Side-chain changes in a nanobody against a LytR/AlgR family response regulator

Target sequence: MKNLIIAFSGKNKIQYIQGLKDYLKIYVSHSPKPILTLMSFREINDKVSSQQFFRVHKSFIINASHIEAIQKSKIIIGKIRIPIGESYRADFLHRLGLK

Starting nanobody sequence: QVQLQESGGGLVQPGGSLRLSCAASGRTLRIISMSWFRQAPGKEREFVAVAFRSGGRTFYADSVQGRFTVSRDDAKNTVYLQMNSLKPEDTAVYYCAILALLPDDVAYRYWGQGTQVTVSS

The target was a DNA-binding LytR/AlgR family response regulator from Flavobacteriaceae, possibly a single domain of it. The site centred on target residues 64–71, flanked by N12, H30, S49–F54 and R95–L98. Numbering is sequential along each chain, without an antibody scheme. All structures were predicted, and every gain or loss was computed from them rather than measured.

The first mutant combined I32→L in CDR1 with A107→P in CDR3 and gave a large predicted loss against the starting design. No reliable binding mode emerged. I32 had rested on the target's L96 and L98, while A107 had packed on target I70 and shared a backbone hydrogen bond with it. Proline has no amide hydrogen and could disrupt such pairing, although the leucine may also have contributed.

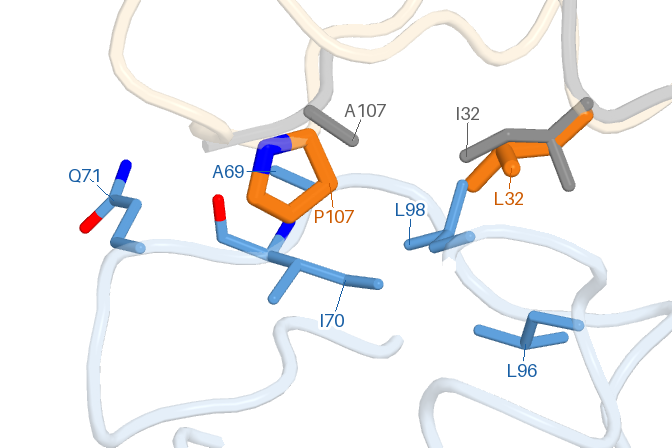
A107→P and I32→L laid onto the earlier pose near target I70, L96 and L98, with old side chains gray, new ones orange and target residues blue. Throughout, dashed lines are the polar contacts of just the one model drawn; a bond that most other predictions lack is treated as absent in the text.

S54→A in CDR2 with V106→T in CDR3 produced a predicted gain and became the best design so far. The serine had no consistent contact, whereas alanine packed against target L96, a suitable neighbour for a methyl group. Position 106 stayed peripheral, grazing target Q71 as well as I70. Neither change was tested alone.

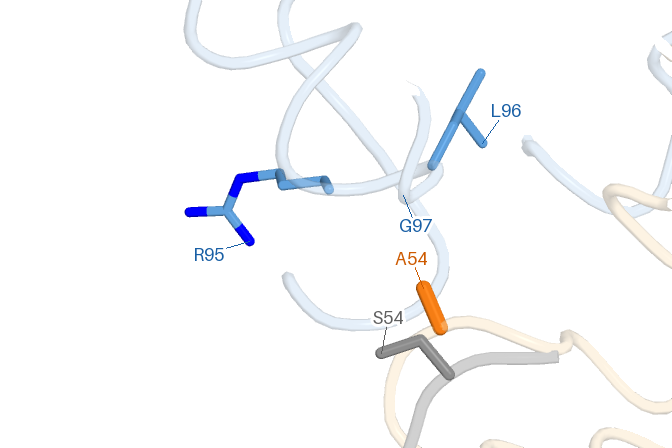
S54→A beside target R95, L96 and G97.

A54→G with Y108→W in CDR3 left predicted binding about the same, and neither was kept. Glycine gave up the contact with target L96. Tryptophan covered target A69 and Q71 as tyrosine had, but without its hydrogen bond to Q71. Unless the changes offset each other, neither lost interaction mattered much.

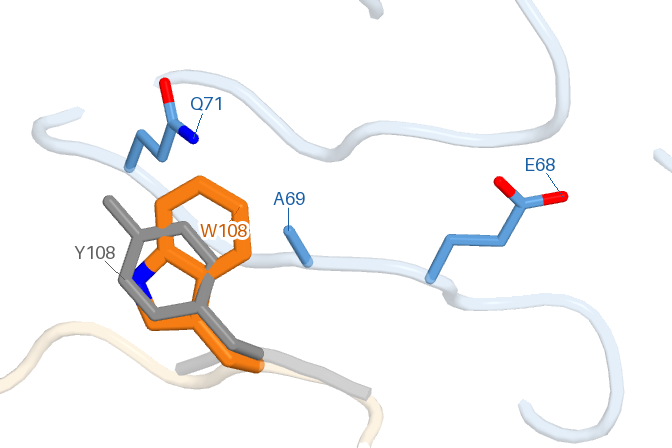
Y108→W beside target E68, A69 and Q71.

Pairing F52→W in CDR2 with Y108→K brought a large predicted gain, and both were carried forward. Tryptophan retained the packing on target A64 and L96 and also reached F54, plausibly filling this hydrophobic patch better. Lysine gave up tyrosine's hold on target A69 and Q71, only brushing E68 and A69. Elsewhere, binder F37 met target S65, F59 met S49, and R109 formed a hydrogen bond to the A64 backbone, while binder R45 and R57 released H30 and Q51, respectively. The tryptophan was an attractive explanation, but its effect was not isolated.

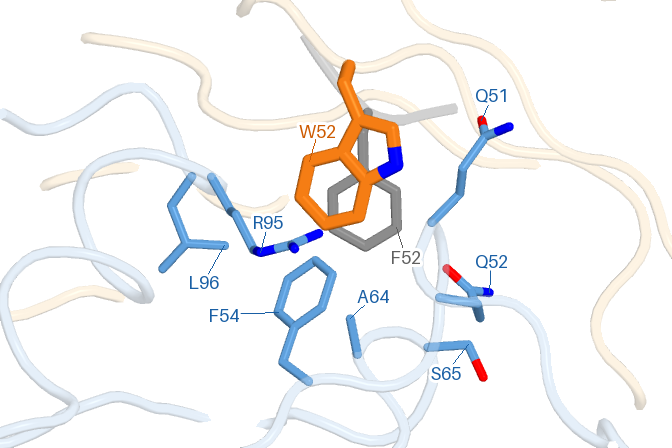
F52→W among target residues including F54, A64 and L96.

Two CDR3 changes, L99→Y and L101→Q, led to a large predicted loss relative to this design. The leucines had packed on target I67 and L98, respectively. Their replacements kept those contacts and added hydrogen bonds to the same residues' backbones, but binder W52 lost target F54. Polar groups may have been costly to bury beside these hydrophobic residues, despite the added bonds.

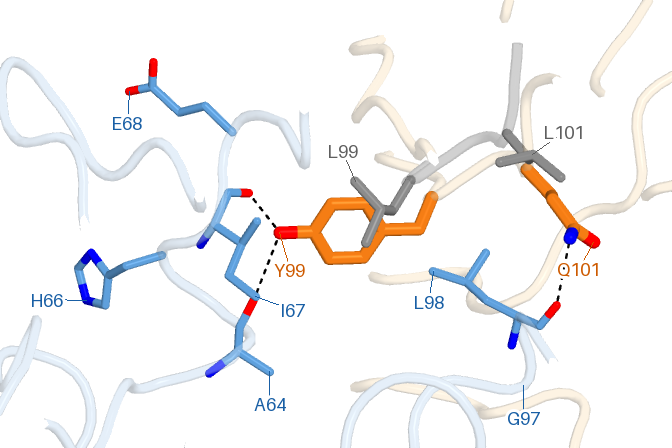
L99→Y and L101→Q near target I67 and L98.

With L99→M and R109→Y, both in CDR3, the predicted loss was large. The model could not place the nanobody confidently. Besides L99's contact with target I67, the changes put at risk R109's hydrogen bonds to the target backbone at A64, I67 and E68, and its packing on E68. Tyrosine probably could not imitate arginine's flexible reach and spread of hydrogen-bond donors.

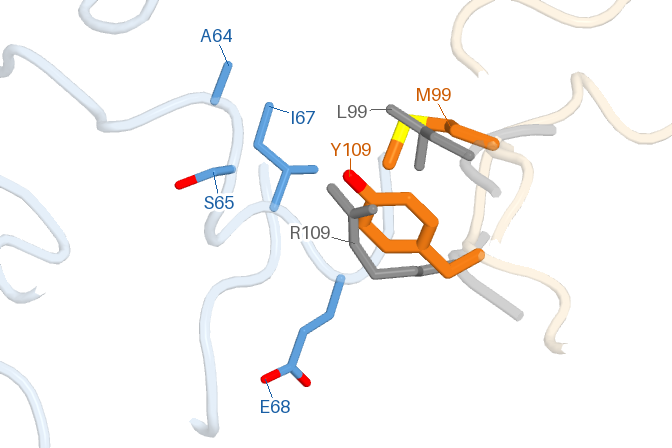
R109→Y and L99→M near target A64, S65, I67 and E68.

A107→W together with R109→H resulted in a large predicted loss. Again there was no dependable pose. Tryptophan may have been too bulky where alanine had fitted against target I70, and histidine too short to reach arginine's backbone partners. Either could have been responsible.

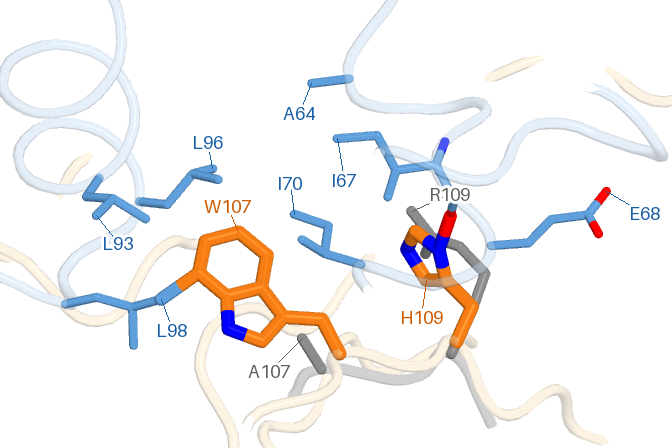
A107→W and R109→H near target A64, I67, E68 and I70.

The mutant carrying R57→K in CDR2 and L99→N showed a large predicted loss. It docked differently: position 57 exchanged a hydrogen bond to the target's R95 backbone for packing on S65, while position 99 left target I67 to pack on R95 and bond to the H94 and R95 backbone. Removing a hydrophobic side chain may have unsettled the original arrangement, but the new contacts reflected movement of the whole binder.

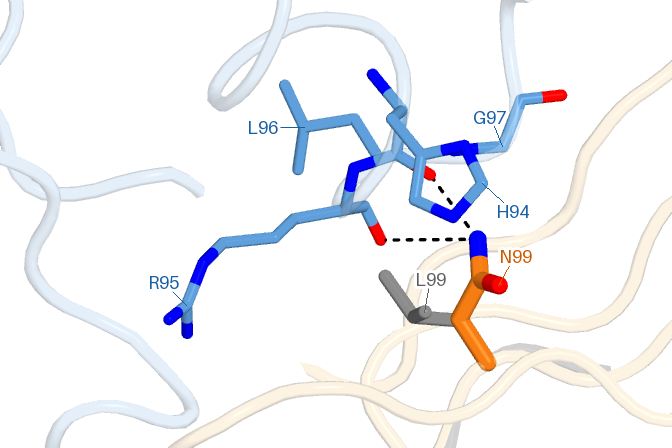
L99→N near target H94, R95 and L96, with the old binder laid onto the new pose.

Combining L99→M with R109→K gave a large predicted loss. Methionine still packed on target I67, and lysine kept arginine's interactions with I67 and E68. However, its other backbone hydrogen bond moved from target A64 to S65, and binder W52 lost target F54. Arginine's geometry may therefore have mattered beyond its charge, although the methionine could have been at fault.

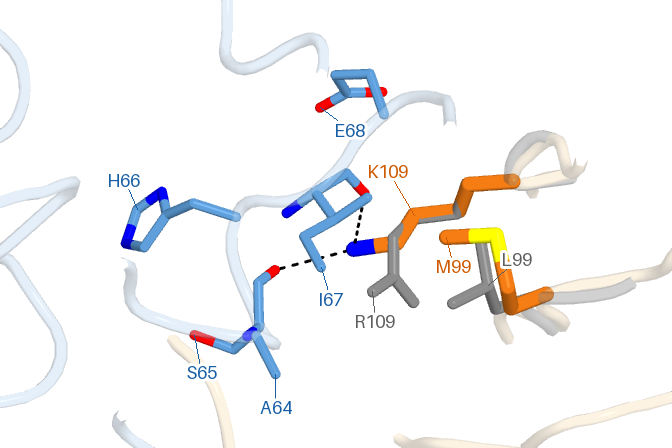
R109→K and L99→M beside target residues A64 to E68.

On its own, I32→V produced a predicted loss. Both side chains packed on target L96 and L98, so the contacts did not explain the difference. Valine, one carbon smaller, may have filled the space less snugly.

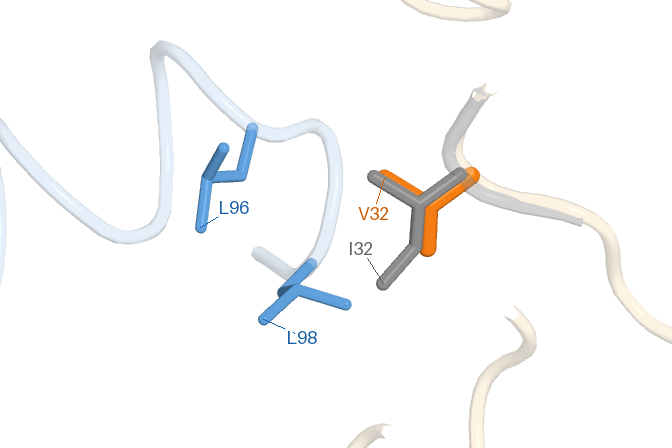
I32→V beside target L96 and L98.

The single change R57→S also came out as a predicted loss. Arginine's hydrogen bond to the target's R95 backbone disappeared, and the short serine found no lasting partner. Leaving this position without any target contact may have been the cost.

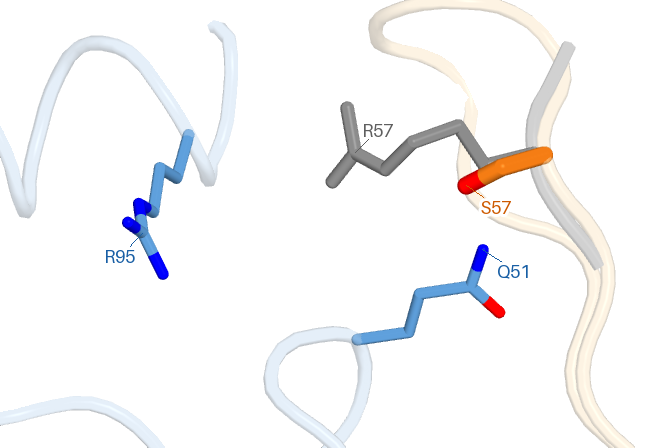
R57→S near target Q51 and R95.

A107→V yielded a predicted gain and became the best design so far. Valine preserved both the backbone hydrogen bond and the packing with target I70, although binder L99 lost its contact with target I67. A small, β-branched side chain favours an extended backbone and offers more nonpolar surface, which probably suited pairing with this target strand.

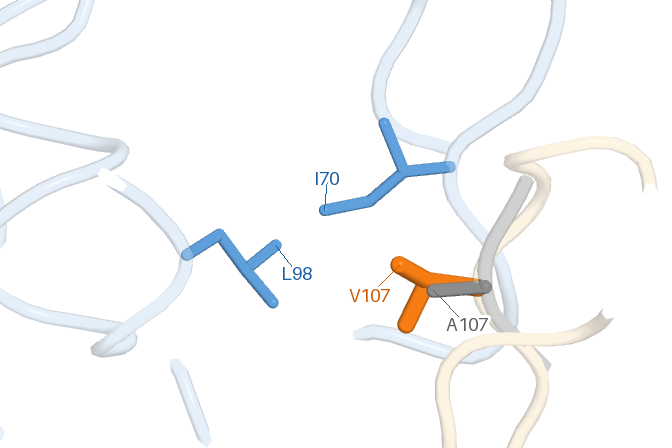
A107→V beside target I70 and L98.

D105→G in CDR3 made no appreciable difference to predicted binding and was not retained. The aspartate had formed a salt bridge with target R89 in the starting design, but by this stage it had no stable contact, and glycine had none either. A new hydrogen bond from binder W52 to the target's Q51 backbone brought no evident benefit.

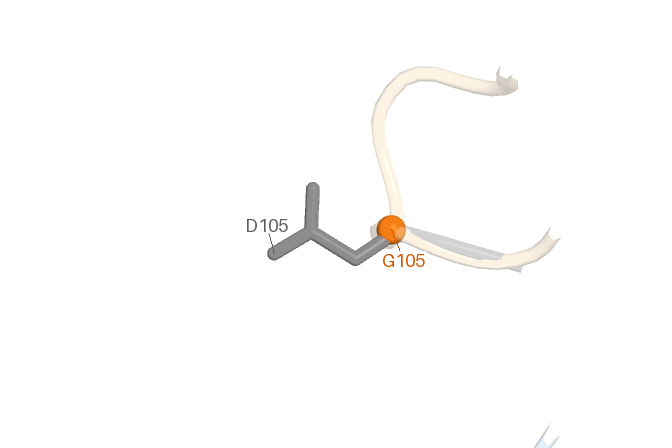
D105→G, with no target residue close enough to be drawn.

When R30→I in CDR1 was combined with D105→G, the prediction remained essentially level, and the pair was dropped. Position 30 traded a glancing contact with target G97 for one with L98, while position 105 stayed clear of the target. Both apparently lay too far out to matter much.

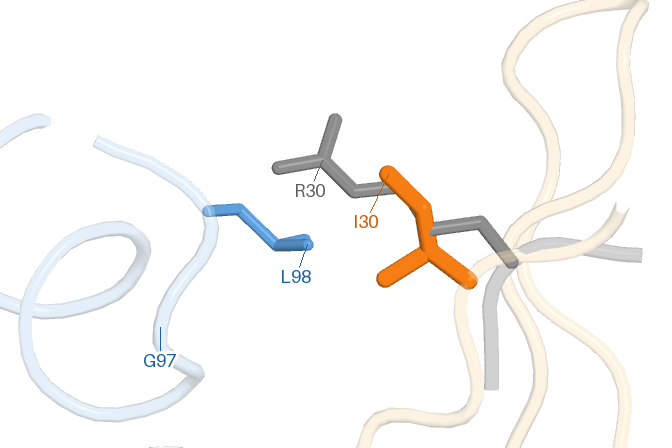
R30→I near target G97 and L98.

R53→K in CDR2 was neutral in the prediction and was not adopted. R53 had bonded to the target's G97 backbone in the starting design but no longer did so. Lysine kept the charge and likewise made no persistent contact.

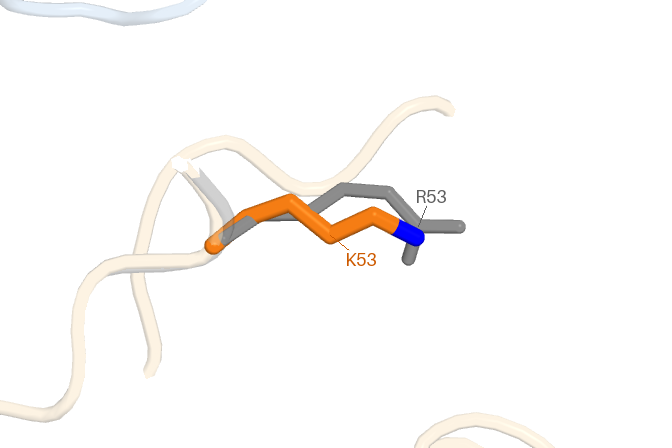
R53→K, with no target residue close enough to be drawn.

T106→S with R109→G incurred a large predicted loss. Serine only skimmed target I70 and Q71, where threonine had packed on Q71. Glycine kept the main-chain bond with target E68 but lost the packing there and the bonds to A64 and I67. Binder F37, F47 and W52 also lost target S65, Q52 and F54, respectively, although L99 regained I67. Removal of the arginine side chain was the likelier cause of this widespread loosening.

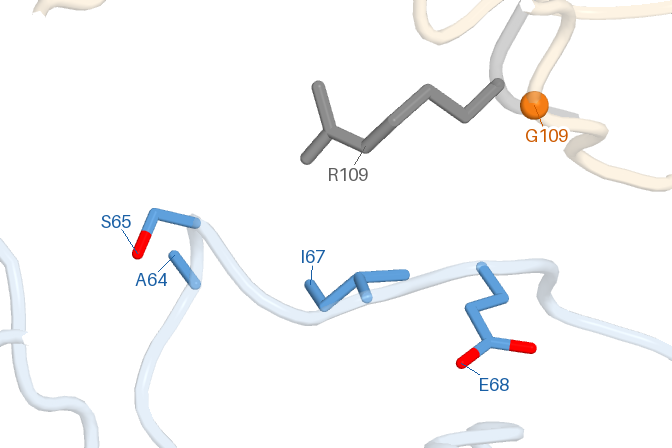
R109→G beside target A64, S65, I67 and E68.

R57→N gave neither a predicted gain nor a loss, and arginine was retained. Asparagine lost the hydrogen bond to target R95 and lightly touched Q51, while binder W52 bonded to the Q51 backbone. The R95 bond was thus dispensable, and the new interactions may have supplied compensation that serine lacked.

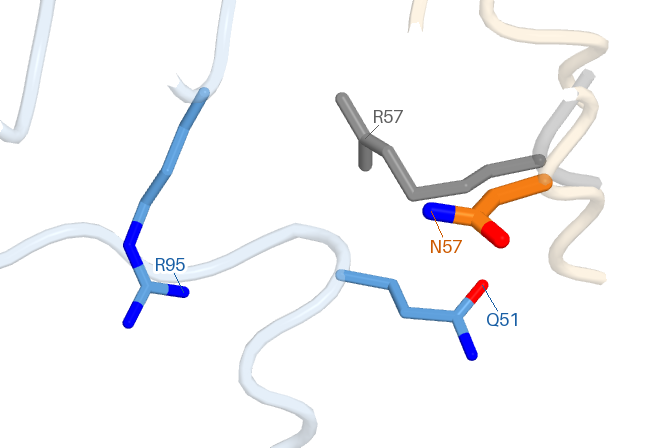
R57→N near target Q51 and R95.

The best design overall carried F52→W, S54→A, V106→T, A107→V and Y108→K. It had a confidently modelled interface and a large predicted gain over the start.

Final nanobody sequence: QVQLQESGGGLVQPGGSLRLSCAASGRTLRIISMSWFRQAPGKEREFVAVAWRAGGRTFYADSVQGRFTVSRDDAKNTVYLQMNSLKPEDTAVYYCAILALLPDDTVKRYWGQGTQVTVSS

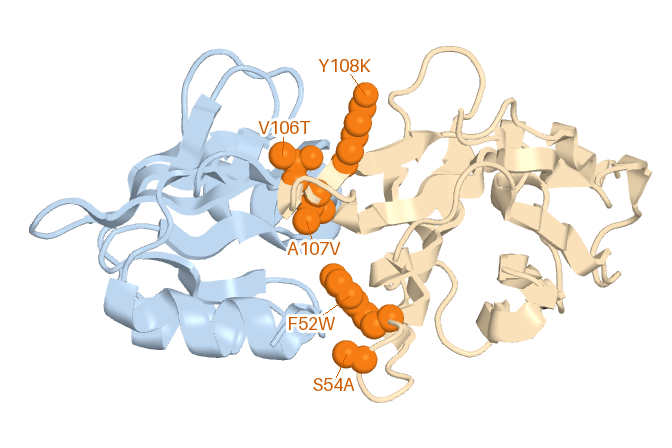
The final complex, with the target pale blue, the binder pale orange and side chains that differ from the start as orange spheres.

For this target, the predictions favoured backbone pairing along E68–I70 with hydrophobic packing alongside. Binder position 107 did best with a compact, branched valine against target I70, and 109 with an arginine reaching the target backbone at A64 and I67. The preferred design placed tryptophan at 52 against target F54, A64 and L96, isoleucine at 32 against L96 and L98, and leucines at 99 and 101. Binder F37, E44, F47 and F59 supplied further contacts but were never varied. Binder positions 30, 53 and 105 tolerated the changes tried, and 57 accepted arginine or asparagine.

The predictions argued directly against valine at 32 and serine at 57. They also discouraged proline or tryptophan at 107, polar residues at 99 and 101, methionine at 99 and every replacement tried for R109, although that evidence came entirely from double mutants.